A nanobody against an ABM domain-containing protein

This site mixes acidic side chains with nonpolar patches, so a binder must cover greasy surface without stranding carboxylates away from water or a polar partner. The target is an ABM domain-containing protein from Geodermatophilus sabuli, and the binder is a nanobody. All structures here are computed, and every change in binding is a prediction rather than a measurement.

Target: MIIVAGTLTVAPEDREAYLDGCRAVVEQARAAPGCLEFAIGPDLVEDGRITVLERWRGRAELEAFRGSGPDDAQTAVLLAADVTEYDVVRAHDGPPLALPPSIGSPAASALLGKGVRDLRDVAALTERELLSWHGVGPKAVTRLREALAEAGLTFAG

Starting binder: QVQLQESGGGLVQAGGSLRLSCAASEHIDGIFADGWFRQAPGKEREFVAAIVWGSGNTYYADSVKGRFTISRDNAKRTQYLQMSSLKPEDTAVYYCAAIGPFPLTRSGGGLNYWGQGTQVTVSS

Numbering runs sequentially along each chain, not by an antibody scheme. Initially, the binder's CDR2 meets target E13 and D14, while CDR3 lies against Y18, V25 and Q74. Each variant is made from the incumbent, the best design so far.

1. I31P/V52F. Binder I31, in CDR1, grazes target G21, and binder V52, in CDR2, rests on D14. Introducing both swaps sharply lowers predicted affinity. No reliable pose emerges, so the new contacts are unknown. Proline may distort CDR1 or phenylalanine may crowd the interface, but the pair cannot be separated.

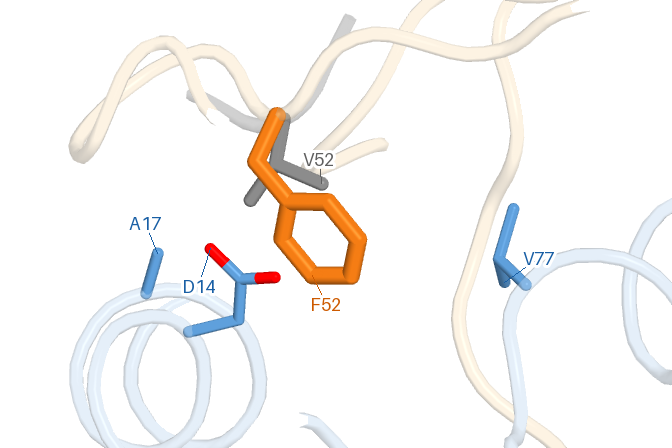
V52F near target D14, A17 and V77, with the old side chain gray, the new one orange and target residues blue. In every panel, a dashed line is a polar contact in that particular model; the text goes by what most predictions agree on, which may be fewer bonds.

2. Y59I. This CDR2 tyrosine hydrogen-bonds to target D14 and lies against V77. The variant is predicted to bind neither more strongly nor more weakly than the incumbent, which stays. Isoleucine keeps V77 but gives up the hydrogen bond, and binder S55 and N57 lose some packing. The bond seems dispensable here while nonpolar contact remains.

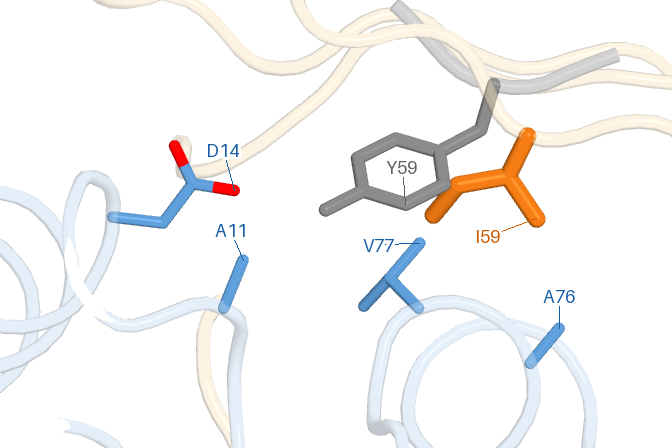
Y59I with target A11, D14, A76 and V77.

3. S55K. The CDR2 serine touches target E13 and hydrogen-bonds to D14. Once the swap is made, the binder is expected to grip more tightly, and the variant becomes the incumbent. Lysine keeps only the E13 contact. Binder N57 leaves E13, while binder R106 engages target R66 and G67. A positive charge plausibly suits this acidic patch, although no salt bridge appears.

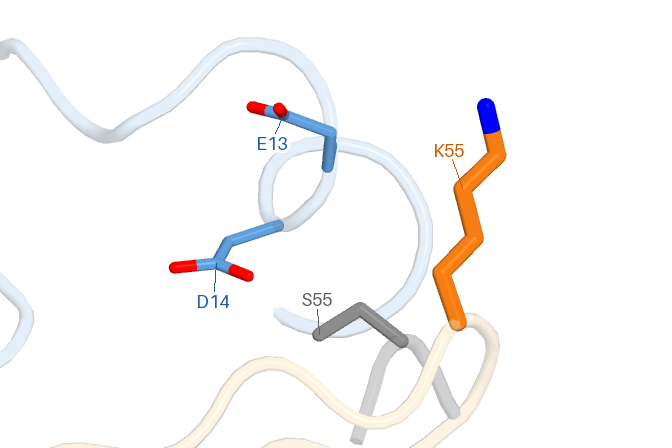
S55K beside target E13 and D14.

4. P103V. This CDR3 proline makes only marginal contact with target V25. With valine in place, modelled binding is stronger, and the swap is carried forward. Valine nestles against V25, F38 and I40. Binder L104 reaches target V4 and the T105 backbone bonds to E54, although R106 loses part of its hold. Valine probably fills a hydrophobic recess that proline left open.

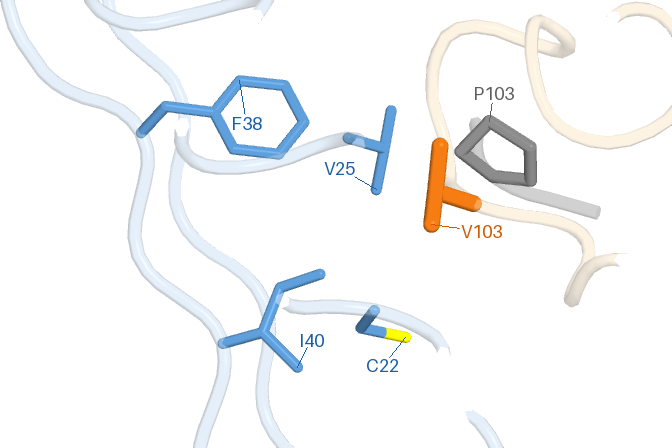
P103V among target C22, V25, F38 and I40.

5. F102L/R106A. In CDR3, F102 contacts target G69, P70, Q74 and L78, and its backbone bonds to Y18. Binder R106 sits against the like-charged R66 and shares a backbone hydrogen bond with S68. Introducing the pair lowers predicted affinity, and both are dropped. Leucine loses G69, alanine scarcely reaches R66, and binder T105 loses E54 and F65. Lost contact may outweigh any relief of repulsion, though neither swap is tested alone.

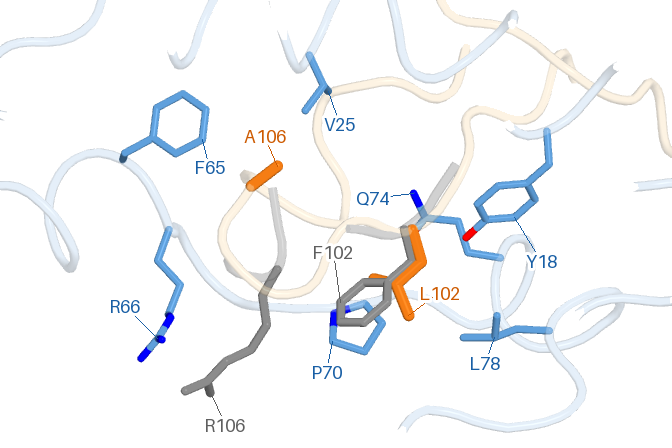
F102L/R106A with target Y18, F65, R66, P70, Q74 and L78.

6. W53R/V103L. Binder W53, in CDR2, brushes target A17, while V103 sits against V25, F38 and I40. This variant is computed to be much the weaker binder and is discarded. Arginine also just brushes A17, and leucine touches C22 and V25 but loses F38 and I40. Leucine may fit the recess poorly, yet losing the tryptophan could equally unsettle CDR2.

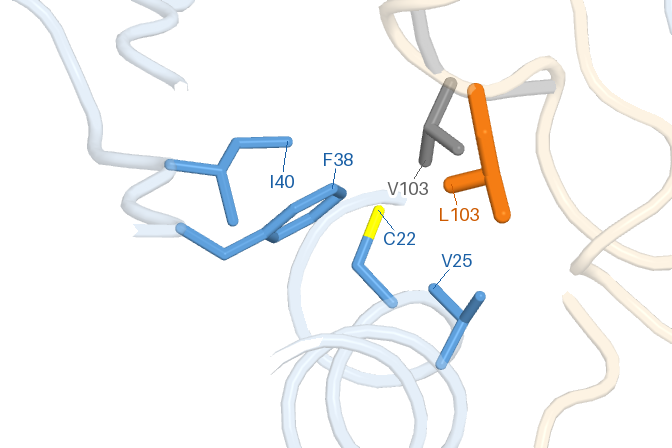
V103L with target C22, V25, F38 and I40.

7. S107W. This CDR3 serine lies at the fringe of target F65, G67 and S68. Once it is replaced, the binder is expected to grip about as tightly as the incumbent, which is retained. Tryptophan spreads across the target loop from G67 to P70. Covering this glycine-rich and possibly mobile stretch apparently earns little.

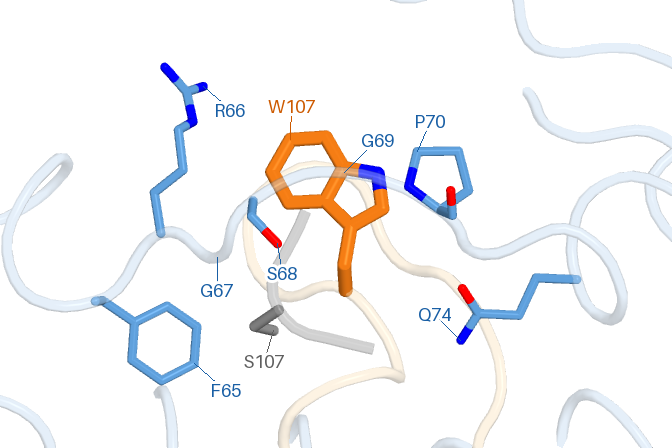
S107W by target F65 and the loop from R66 to P70.

8. V52I. Binder V52 now contacts target D14 and V77. With isoleucine in place, predicted binding is weaker, so valine stays. Isoleucine keeps both partners, but in CDR3, F102 loses target G69, L104 loses V4 and T105 loses F65. The extra bulk may nudge the binder out of register, which would also fit the earlier phenylalanine variant.

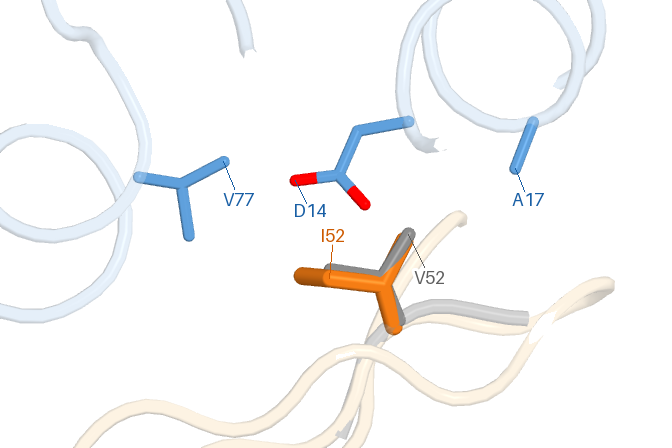
V52I with target D14, A17 and V77.

9. P101I. This CDR3 proline lies on target Y18, G21 and C22. Introducing isoleucine lowers computed affinity, and the incumbent stands. The new residue keeps those partners and adds V25, but binder V103 loses V25, F102 loses G69 and framework F47 loses A73. Proline probably holds the loop in a shape that lets its neighbours pack.

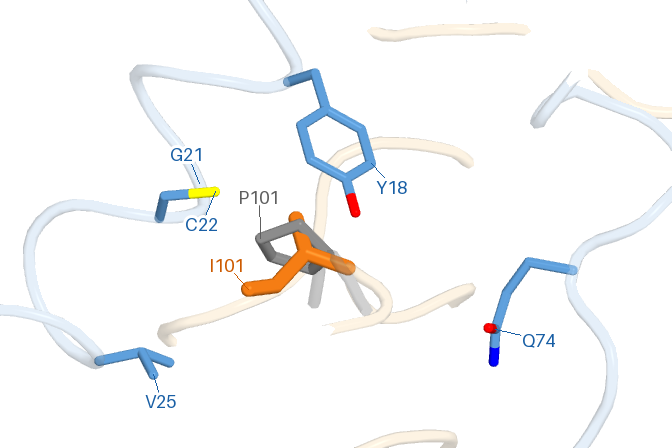
P101I against target Y18, G21, C22 and V25.

10. L104G/S107P. In CDR3, L104 contacts target V4, A5, L8, V52 and V83, while S107 skims F65, G67 and S68. The variant is predicted to be neither stronger nor weaker, and is not kept. Glycine gives up nearly all of leucine's packing. Proline meets V25 and F65, binder V103 gains C22, and the G108 backbone bonds to that of F65. Gains may offset losses, or leucine's contacts may be worth less than they look.

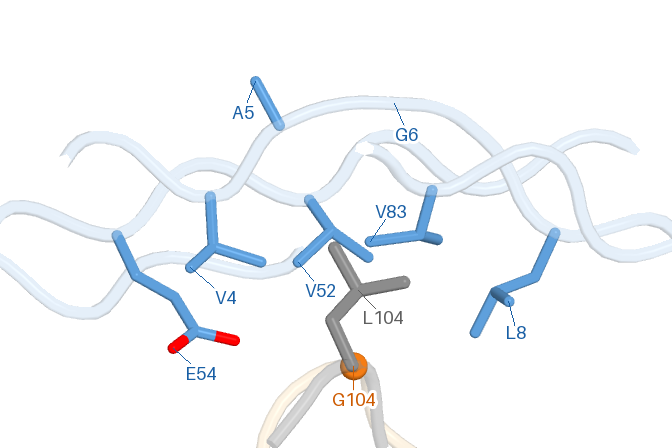
L104G with target V4, A5, L8, V52, E54 and V83.

11. I31S/L104P. Binder I31 grazes target G21, and L104 has the nonpolar partners just described. Once both swaps are made, the modelled grip is tighter, and this variant becomes the incumbent. Serine still only grazes G21. Proline keeps target L8, V52 and V83, while the T105 backbone loses its bond to E54. The contacts do not explain the gain. Proline may stiffen CDR3 or serine may suit an exposed position, and neither can take sole credit.

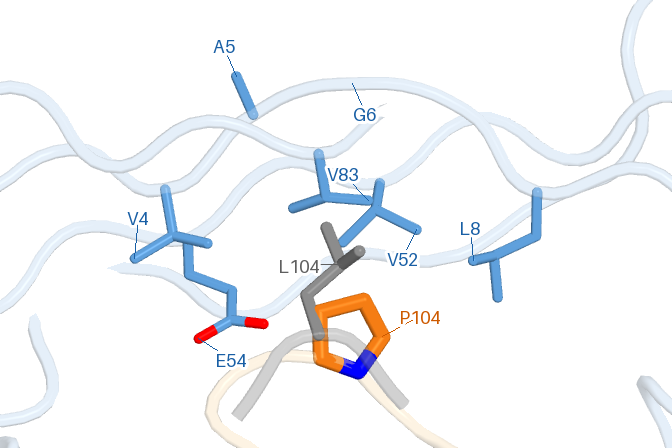
L104P with target V4, A5, L8, V52, E54 and V83.

12. Y59I/P104K. Binder Y59 bonds to target D14 and touches A76 and V77, while P104 rests on target L8, V52 and V83. With both swaps in place, predicted binding is far weaker, and they are dropped. The pose shifts, leaving isoleucine on V77 and lysine barely reaching V25 and Q74. Framework R45 gains a salt bridge to D72, but F47 loses D72 and A73. Since Y59I alone was neutral in an earlier background, the likelier cause is a charge that the nonpolar patch cannot accommodate.

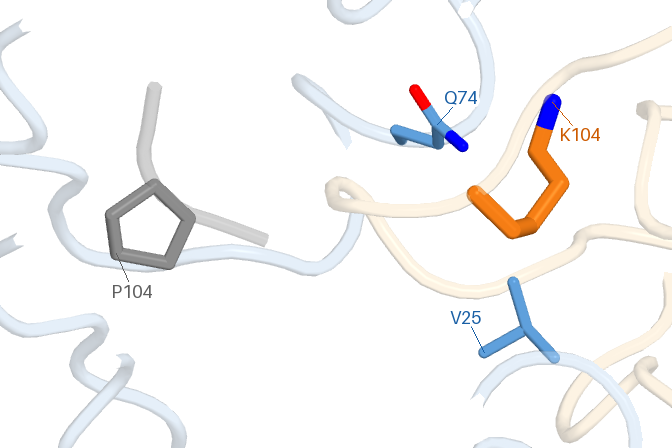
P104K near target V25 and Q74, with the old binder laid onto the new pose.

13. Y59T. The tyrosine again starts in contact with target D14, A76 and V77. Introducing threonine lowers expected affinity, so tyrosine remains. Threonine only brushes A76, and binder F47 loses D72 and A73, despite some new contacts elsewhere. Unlike isoleucine, threonine gives up V77 as well as the hydrogen bond, suggesting that nonpolar reach matters here.

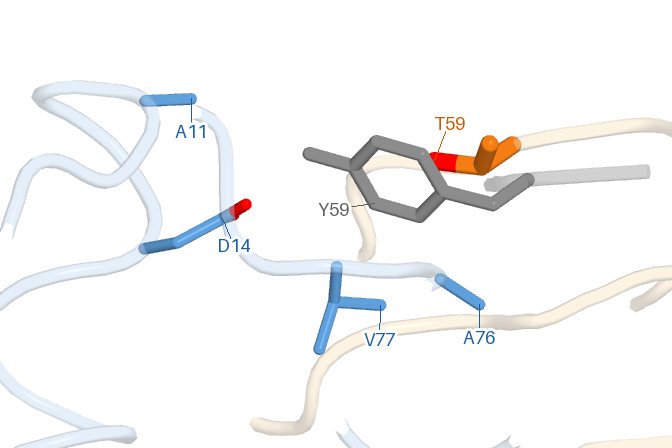
Y59T with target A11, D14, A76 and V77.

14. G30F/P104I. Binder G30, in CDR1, lies at the edge of target G21 and A24, and P104 contacts target L8, V52 and V83. This variant is predicted to be the weaker binder and is set aside. Phenylalanine gains A24 and V25, while isoleucine keeps L8 and V83 but loses target V52. Replacing either glycine or proline could alter loop shape, and their effects cannot be told apart.

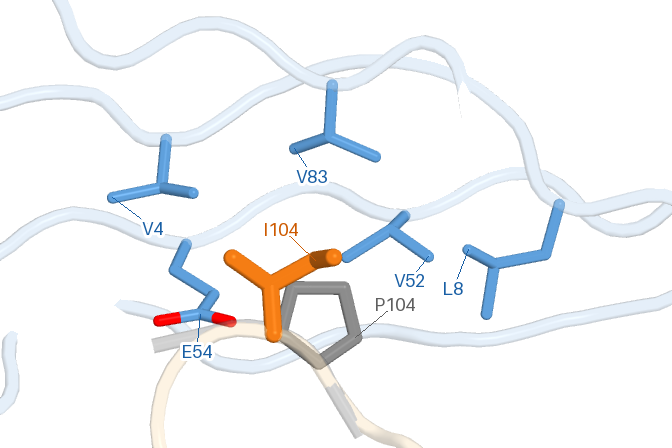
P104I with target V4, L8, V52, E54 and V83.

15. F32L. This CDR1 phenylalanine sits against target Y18 and V77. Once leucine replaces it, the computed grip is looser, and the incumbent holds. Leucine keeps both partners and adds A17, and the P101 backbone bonds to Q74. These contacts do not account for the loss, though a flat aromatic ring may fit better beside Y18.

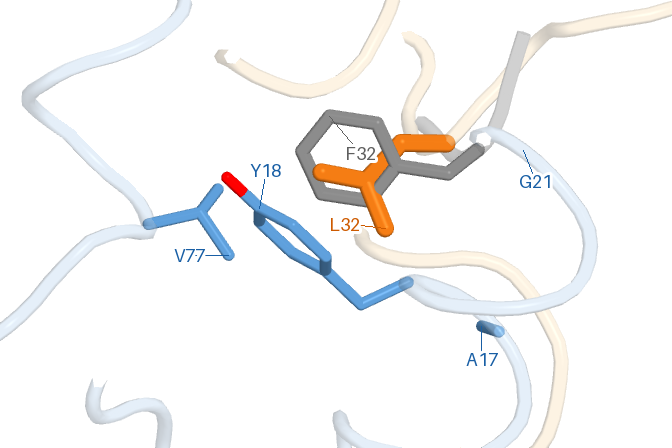
F32L with target A17, Y18, G21 and V77.

16. F102R. Binder F102 contacts target L8, G69, P70, Q74 and L78, with its backbone bonded to Y18. With arginine in place, predicted binding is weaker, and the swap is not kept. Only the backbone bond and L78 survive, and framework F47 trades D72, A73 and A76 for T75. This largely nonpolar hollow seems to prefer a broad, uncharged ring, consistent with the earlier leucine variant.

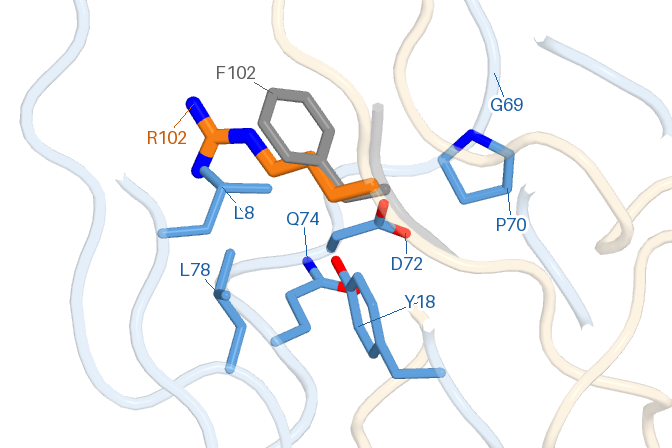
F102R among target L8, Y18, G69, P70, Q74 and L78.

The best design overall is variant 11, which carries I31S/S55K/P103V/L104P. It is predicted to bind far more strongly than the starting nanobody, and its interface is modelled with confidence.

Final binder: QVQLQESGGGLVQAGGSLRLSCAASEHIDGSFADGWFRQAPGKEREFVAAIVWGKGNTYYADSVKGRFTISRDNAKRTQYLQMSSLKPEDTAVYYCAAIGPFVPTRSGGGLNYWGQGTQVTVSS

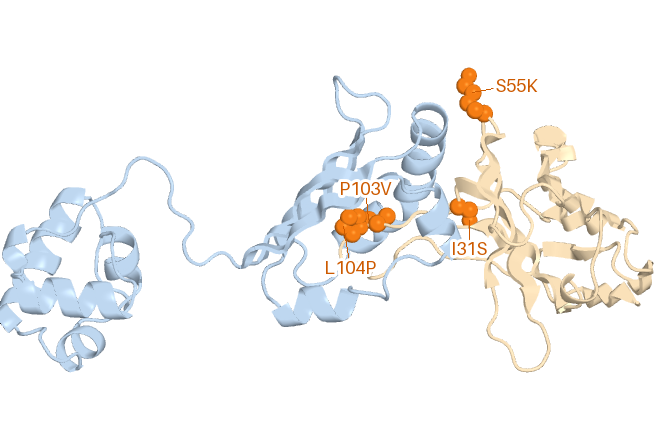
The whole final complex, with the target pale blue, the binder pale orange and side chains that differ from the start as orange spheres.

Against this target, the predictions favor a compact, nonpolar CDR3 segment at the heart of the interface. That means proline at binder 101 against target Y18, phenylalanine at 102 by P70 and L78, and valine at 103 against V25 and F38. Proline at 104 sits on target L8, V52 and V83, though its benefit appears only together with I31S.

Around this core, they favor phenylalanine at binder 32, a small valine at 52, and a side chain at 59 that reaches target V77. At the acidic edge, lysine suits position 55 beside E13, while binder N57 and Y59 hydrogen-bond to D14. The predictions argue against charge at 102 and probably 104, against extra bulk at 52 and possibly 103, and against adding contacts that dislodge neighbouring residues.